# Mutations in a nanobody designed against the ATP synthase epsilon chain

The target was the ATP synthase epsilon chain from a Rickettsiales bacterium.

Target sequence: MITEIVSPSKIIFSENIDFIILPGEEGDLGIFDKHTPTITNLRIGLIYIYKDSSLFKLFLISKGVCEITEEKCTILTEEAEDTNDIKIEVMKKLLSENKKNKIVEQKIKALENKYYS

Starting nanobody (numbered sequentially along the chain): EVQLVESGGGLVQPGGSLRLSCAASGRTDSLYYMAWFRQAPGQEREFVAGIVISRDIILYADSVRGRFTNSRDNSKNTLYLQMNSLRAEDTAVYYCAAVDPQSAVNILTVSGIAYWGQGTLVTVSS

The predicted pose of the binder on its target:
């Protein structure tokens, strides 16, 4: 399944992958081949990308939309970051200085609550 | 057209082990995903572990990772859940679940599951 993560400025990820878990607004979505075409809204959360029978990439995204066809999954989001590039301690410090920043709070909660392996 | 039958539940002390089995019968050649869900008293049914059959991807809920092992015998269409280091919180009815790929389904929730077994009770108590 070809999977792309796209921001307004660039393509962040574009690979053929085996399985993906998406942070759907009404619950996590597990998607593999032979999926009926659909569009779904995504909450702030984690995208789990599996390749070669293992977790390959883990992205933190802002709110977004996913277009899913039988062989392609396209994720449109303002921000997506590989979690390996994220320094959660810096984010926690930013939140302690401005506790009204719900976006940073939700991102921290997502990073601390990885549910799948 | 698919039937799932669980077995292996029982009473066990904390720290003990059990092995659950789910035998699939009927039109099993179309199954792409098999999983275990559980339902504790007063709680909603929740995902425990799953296997994406076509890709050999094994998924675990974080609460059971490292303690439970999900596996499948391809020749017998049987799903296994080896449960080690059992805790009181693991007390629940365990259900086998399966999906054949037809539509956009969420395989991690009850609403996305096409076939259910009858359940097997696991009680972890002193």
């Amino acid at each position: 399944m070809i999977t792309e993560i796209v921001s307004p400025s660039k393509i962040i990820f574009s690979e053929n992958i085996d399985f993906i878990i998406l942070p759907g607004e009404e619950g996590d979505l597990g998607i593999f081949d032979k999926h009926t075409p659909t569009i779904t809204n995504l909450r702030i959360g984690l995208i789990y990308i599996y390749k070669d029978s293992s977790l390959f990439k883990l992205f933190l995204i802002s709110k977004g939309v996913c277009e899913i066809t039988e062989e392609k999954c396209t994720i449109l989001t303002e921000e997506a970051e590989d979690t390996n590039d994220i320094k959660i301690e810096v984010m926690k410090k930013l939140l302690s200085e401005n506790k009204k920043n719900k976006i940073v709070e939700q991102k921290i909660k997502a990073l601390e609550n990885k549910y799948y392996s | 057209e698919v039937q799932l039958v669980e077995s292996g539940g029982g009473l066990v002390q904390p720290g003990g082990s059990l092995r659950l089995s789910c035998a699939a019968s009927g039109r099993t050649d179309s199954l792409y995903y098999m999983a275990w869900f559980r339902q504790a008293p007063g709680q909603e049914r929740e995902f425990v572990a799953g296997i994406v059959i076509s890709r050999d991807i094994i998924l675990y809920a974080d609460s059971v990772r490292g303690r439970f092992t999900n596996s499948r015998d391809n020749s017998k269409n049987t799903l296994y859940l080896q449960m080690n280091s059992l805790r009181a919180e693991d007390t629940a009815v365990y259900y086998c679940a399966a999906v054949d790929p037809q539509s956009a389904v969420n395989i991690l929730t009850v609403s996305g599951i096409a076939y259910w077994g009858q359940g097997t009770l696991v009680t972890v108590s002193s």

All structures and binding effects here are model predictions, and experiments might show something different.

## Round 1: P101W+I107R

The CDR3 pair P101W+I107R ranked lower than the starting nanobody, which remained the working design. Binder P101 had rested against target K34, and binder I107 against target F19, G30 and F32. The variant could not be placed reliably, so its contacts were unknown. A charged arginine would plausibly suit those aromatic rings poorly, but the bulky tryptophan may also have contributed.

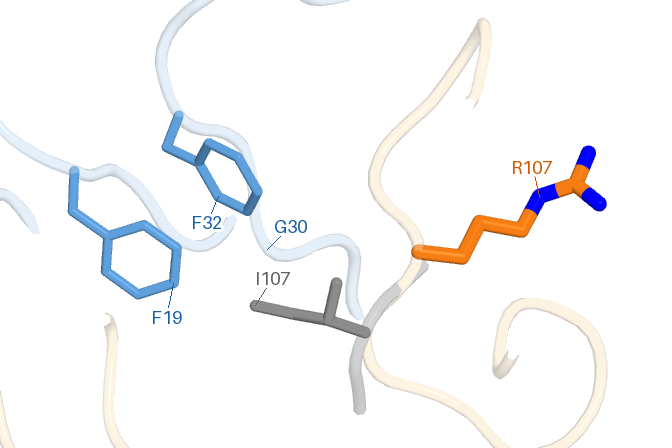
I107R near target F19, G30 and F32, with the variant overlaid on the earlier pose (old side chain gray, new one orange, target residues blue). Here and below, any dashes link polar atoms that lie close in one sampled model; the discussion ignores those that don't recur across predictions.

## Round 2: R55Y+D56N

R55Y+D56N, in CDR2, left the ranking essentially unchanged and was not kept. Binder R55 had formed salt bridges with target D18 and D33. Tyrosine lost these but retained contact with D18 and a backbone hydrogen bond to target S53, while binder position 56 only grazed S53 before and after. The salt bridges therefore appeared dispensable in this pairing.

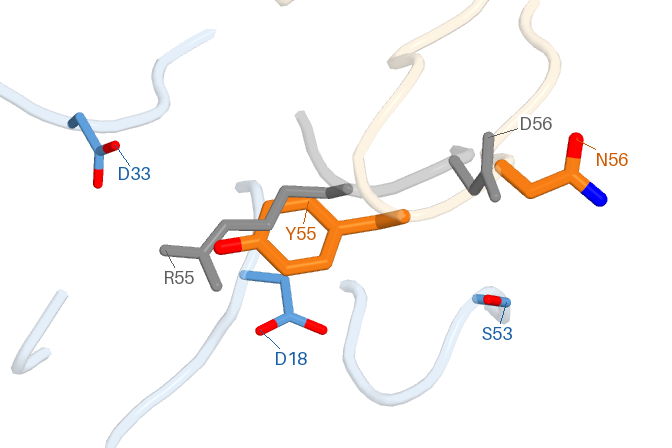
R55Y+D56N with target D18, D33 and S53.

## Round 3: V52I

Predicted binding was about the same with V52I in CDR2, and the working design kept valine. Both side chains lay against target F19 and F32, so the extra methyl group was accommodated without reaching a new partner.

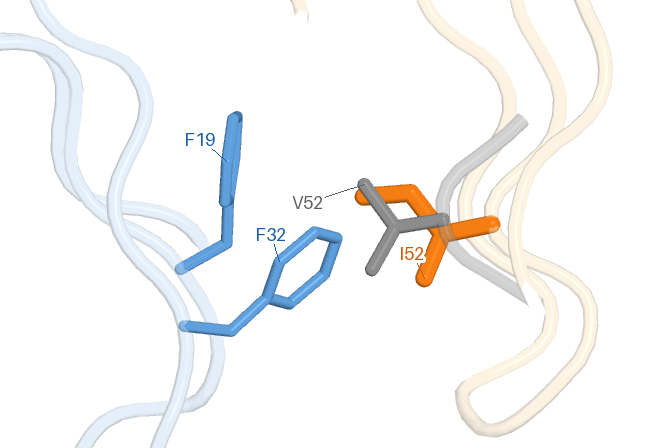
V52I beside target F19 and F32.

## Round 4: L108V

The CDR3 mutation L108V ranked level with the working design and was set aside. Leucine had touched target I21 and Y116, whereas the shorter valine touched D28 and Y116. Nearby, binder V105 gained contact with target F32 and binder N106 lost contact with target L29. These exchanges seemed to balance out.

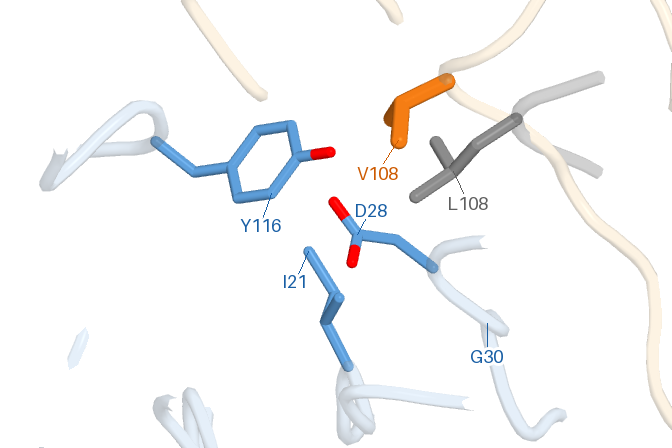
L108V among target I21, D28, G30 and Y116.

## Round 5: D56I

D56I, in CDR2, made no appreciable difference to the ranking and was not retained. Like aspartate, isoleucine only brushed target S53, although neighboring binder I57 lost contact with target D18. Position 56 was probably too peripheral for its charge or polarity to matter.

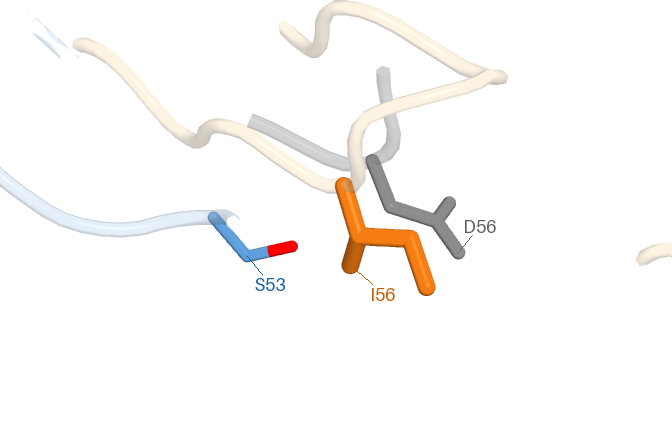
D56I next to target S53.

## Round 6: P101Q

With P101Q in CDR3, the nanobody was predicted to bind about as well as before, and proline stayed. Glutamine gave up the contact with target K34 and found no consistent partner, while binder A61 came to touch target Y115. Proline thus seemed inessential, which hinted that its removal alone did not explain round 1.

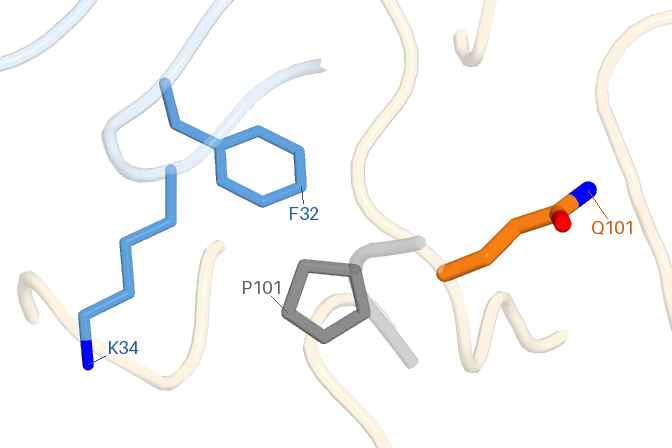
P101Q with target F32 and K34.

## Round 7: I57R+L59W

The CDR2 pair I57R+L59W was predicted to weaken binding greatly and was discarded. Binder I57 and L59 had both lain against target F19 and Y50, with I57 also reaching D18 and S53. No dependable binding arrangement emerged for the variant. Added charge or bulk may have disrupted the fit against the aromatic rings, though neither mutation was tested alone.

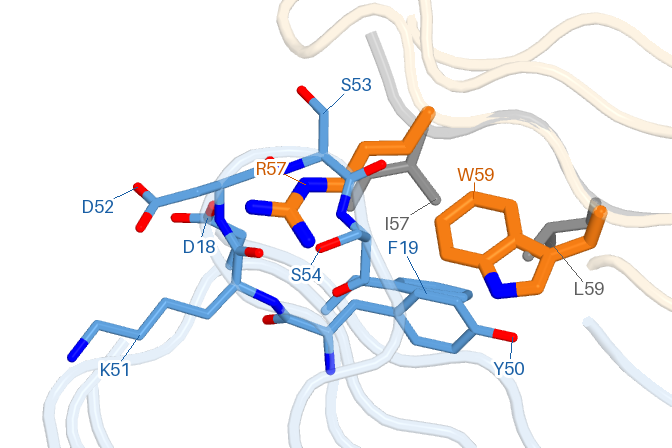
I57R+L59W overlaid on the earlier pose, with target D18, F19, Y50, K51, D52, S53 and S54.

## Round 8: I57L+S103V

I57L in CDR2 combined with S103V in CDR3 ranked much the same as the working design, and neither was adopted. Leucine preserved the contacts with target F19, Y50 and S53, losing that with D18. Binder S103 had only skimmed target H35 and T36, and valine had no persistent contact. The similar size and hydrophobicity of leucine probably let it stand in for isoleucine.

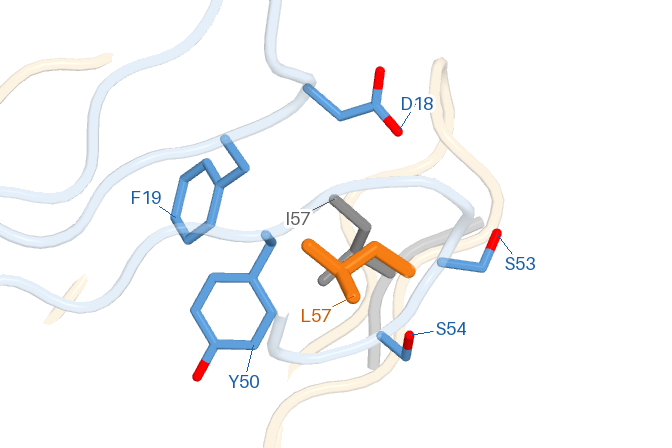
I57L with target D18, F19, Y50, S53 and S54.

## Round 9: I57M

I57M was neutral for predicted binding, so the working design was unchanged. Like leucine, methionine at this CDR2 position met target F19, Y50 and S53 but not D18. The site appeared to accept nonpolar side chains of roughly this size, whatever their branching.

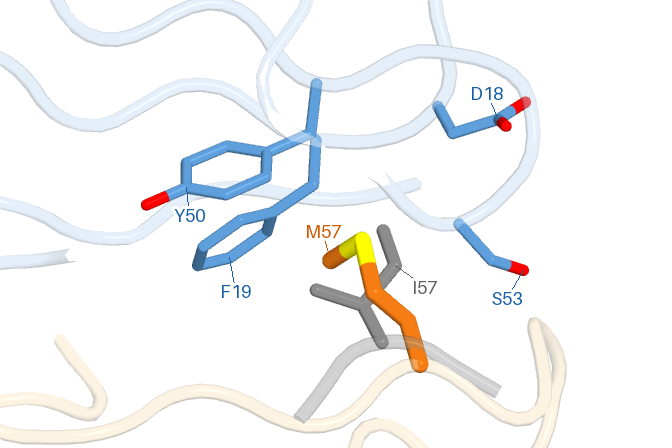
I57M with target D18, F19, Y50 and S53.

## Round 10: V105I+L108F

The CDR3 pair V105I+L108F was predicted to strengthen binding and became the working design. Binder V105 had made only glancing contact with target G30 and I31. Isoleucine settled against target L29, I31 and H35, and its backbone hydrogen-bonded to that of G30. Binder F108 kept the leucine's contacts with target I21 and Y116 and added D28 and L29, while binder N106 drew away from L29. The larger nonpolar side chains probably covered this stretch of target strand more fully, but their separate contributions were unresolved.

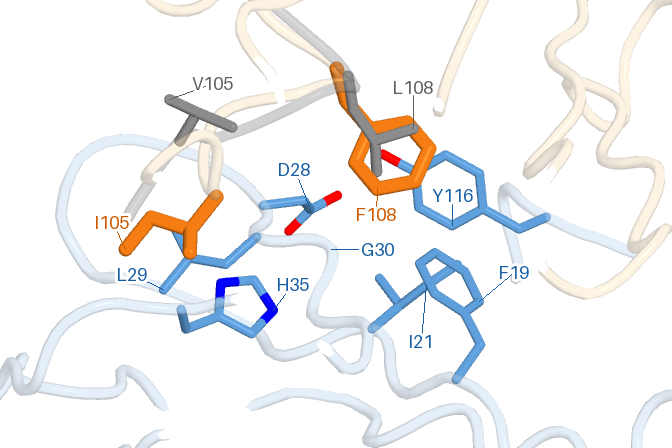
V105I+L108F with target F19, I21, D28, L29, G30, H35 and Y116.

## Round 11: N106R

N106R, also in CDR3, ranked higher and was carried forward. Asparagine had scarcely reached target D28 and L29, whereas arginine formed a salt bridge with target E26. Its length and positive charge suited this acidic loop residue, and the new ion pair was the likely source of the gain.

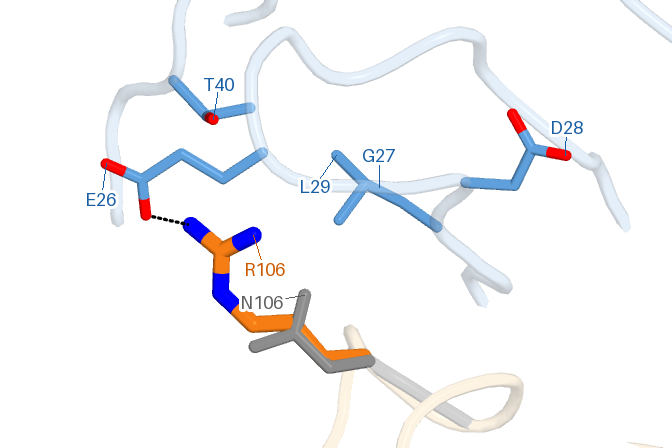
N106R with target E26, G27, D28, L29 and T40.

## Round 12: Y33Q

The nanobody was predicted to bind far worse with Y33Q in CDR1, and tyrosine was retained. Binder Y33 had leaned on target F32, and the glutamine variant yielded no trustworthy model of the complex. Glutamine lacks a ring to set against the phenylalanine, and it may also have supported the surrounding binder loops less well.

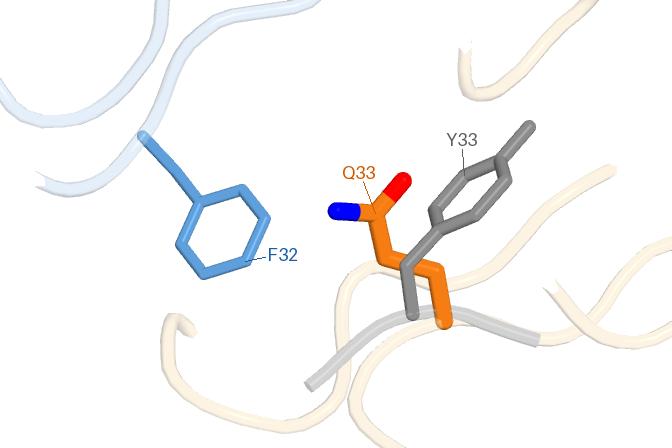
Y33Q beside target F32.

## Round 13: Y32E

The neighboring CDR1 mutation Y32E was predicted to bind better and joined the working design. Tyrosine had contacted target F32. Glutamate kept that contact and also reached target H35, with which its carboxylate could form the observed hydrogen bond in the model.

CDR3 shifted too. Binder S103 gained hydrogen bonds to the backbones of target F32 and T36, and binder I105 traded target L29 and I31 for F32. In CDR2, binder L59 lost target F19. The added polar bonds around the target's F32–T36 loop presumably outweighed these losses.

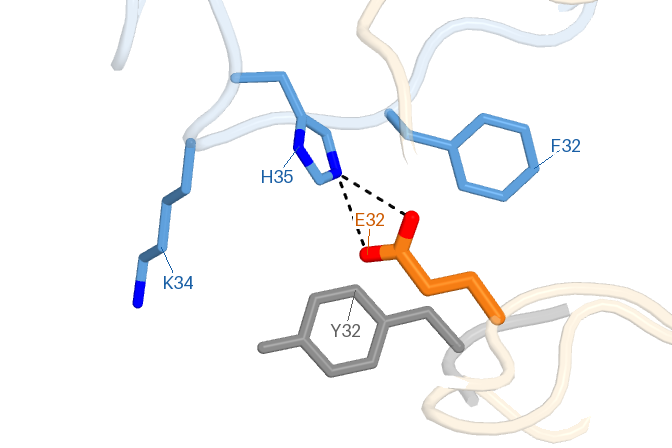
Y32E with target F32, K34 and H35.

## Round 14: Y33F

Y33F, in CDR1, ranked lower than the working design and was dropped. The ring still met target F32, but the hydrogen bonds from binder E32 to target H35 and from binder S103 to target F32 and T36 disappeared. New contacts, including binder V52 with target F32 and binder L59 with target F19, did not compensate. Taken with round 12, this suggested that both the ring and the hydroxyl of tyrosine mattered, although no direct bond from the hydroxyl to the target explained its role.

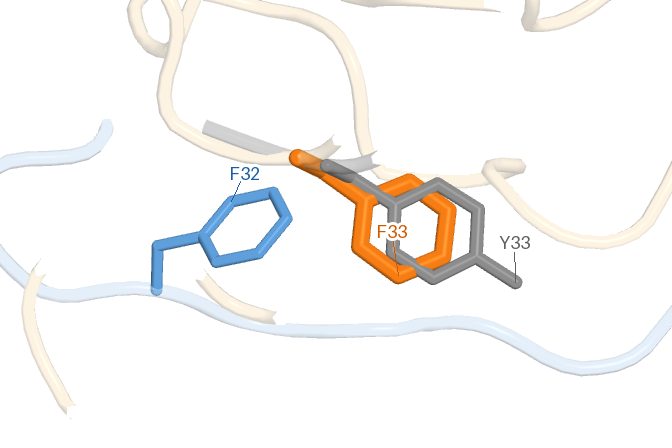
Y33F beside target F32.

## Round 15: I57T+F108L

I57T in CDR2 together with the CDR3 reversion F108L ranked far lower, and both were rejected. Threonine kept target F19 and Y50 but lost S53. Binder F108 had by then been touching target I21, D28 and Y115, whereas leucine touched I21 and Y116. The hydrogen bond between binder E32 and target H35 also went, and the backbone bond to target S53 passed from binder R55 to D56. Both substitutions reduced nonpolar surface, a plausible cause, but neither could be singled out.

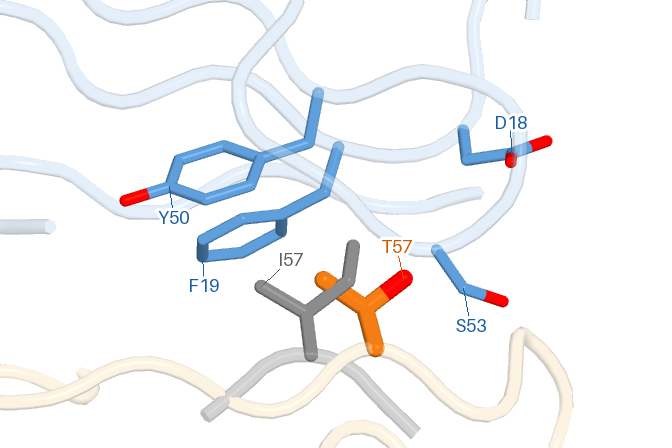
I57T with target D18, F19, Y50 and S53.

## Round 16: A104R

A large loss of predicted binding followed A104R in CDR3, so alanine stayed. Alanine had sat against target L29, whereas arginine made only marginal contact with target G30. The hydrogen bonds from binder E32 to target H35 and from binder S103 to target F32 were lost, as was the contact of binder L59 with target I21. The long, charged side chain probably could not fit where the methyl group had, and so disturbed its neighbors.

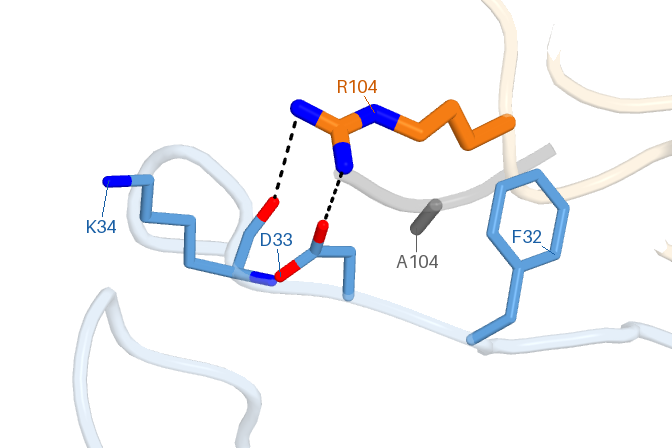
A104R with target F32, D33 and K34, with the earlier binder overlaid on the new pose.

## Round 17: Q102K+I107V

The CDR3 pair Q102K+I107V was predicted to bind much worse and was not kept. Binder Q102 had lightly touched target F32 and H35, while K102 made backbone hydrogen bonding with target T36. Shortening binder I107 to valine removed its contacts with target F19 and G30, leaving F32. The bonds from binder E32 to target H35 and from binder S103 to target F32 again vanished. Poorer filling of the aromatic patch was a plausible cause, though the lysine may have shared responsibility.

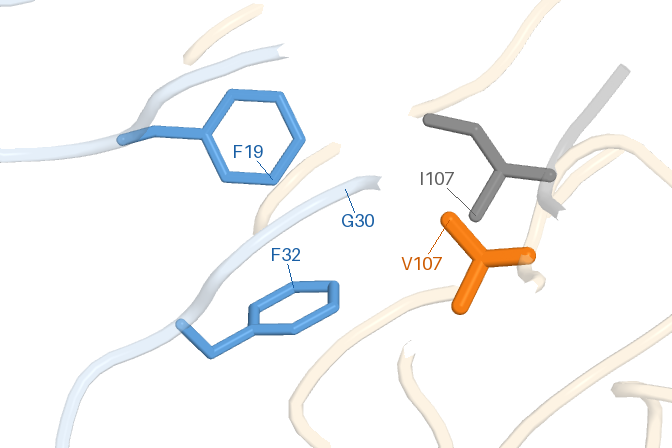
I107V with target F19, G30 and F32.

## The resulting design

The best design carried Y32E+V105I+N106R+L108F. It ranked far higher than the starting nanobody, and its interface was predicted with confidence.

Final sequence: EVQLVESGGGLVQPGGSLRLSCAASGRTDSLEYMAWFRQAPGQEREFVAGIVISRDIILYADSVRGRFTNSRDNSKNTLYLQMNSLRAEDTAVYYCAAVDPQSAIRIFTVSGIAYWGQGTLVTVSS

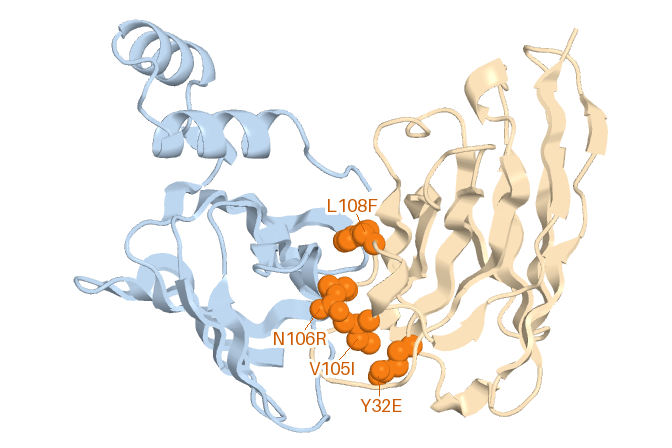
The whole final complex, with the target pale blue, the binder pale orange and the side chains that differ from the start as orange spheres.

## What the predictions favored against this target

The predictions favored nonpolar coverage of target F19, I21, F32 and Y50. Binder V52, I57, L59, I105, I107 and F108 supplied it, along with a tyrosine at position 33. Position 52 also accepted isoleucine, and position 57 leucine or methionine. Isoleucine at 105 and phenylalanine at 108 were favored as a pair, and a small alanine suited position 104 against target L29.

Around this core, the predictions favored matched polar partners: glutamate at binder position 32 for target H35, and arginine at 106 for target E26. Hydrogen bonds from binder S103 and I105 to the target backbone accompanied them. Positions 55, 56 and 101 tolerated some substitutions without gain.

The clearest changes to avoid were glutamine or phenylalanine at binder position 33 and arginine at 104. Paired mutations also argued, less directly, against arginine at 57 or 107, tryptophan at 59, and smaller side chains at 57, 107 or 108. Once binder E32 was present, every lower-ranked variant lost its hydrogen bond to target H35, suggesting that the predictions favored keeping that contact intact.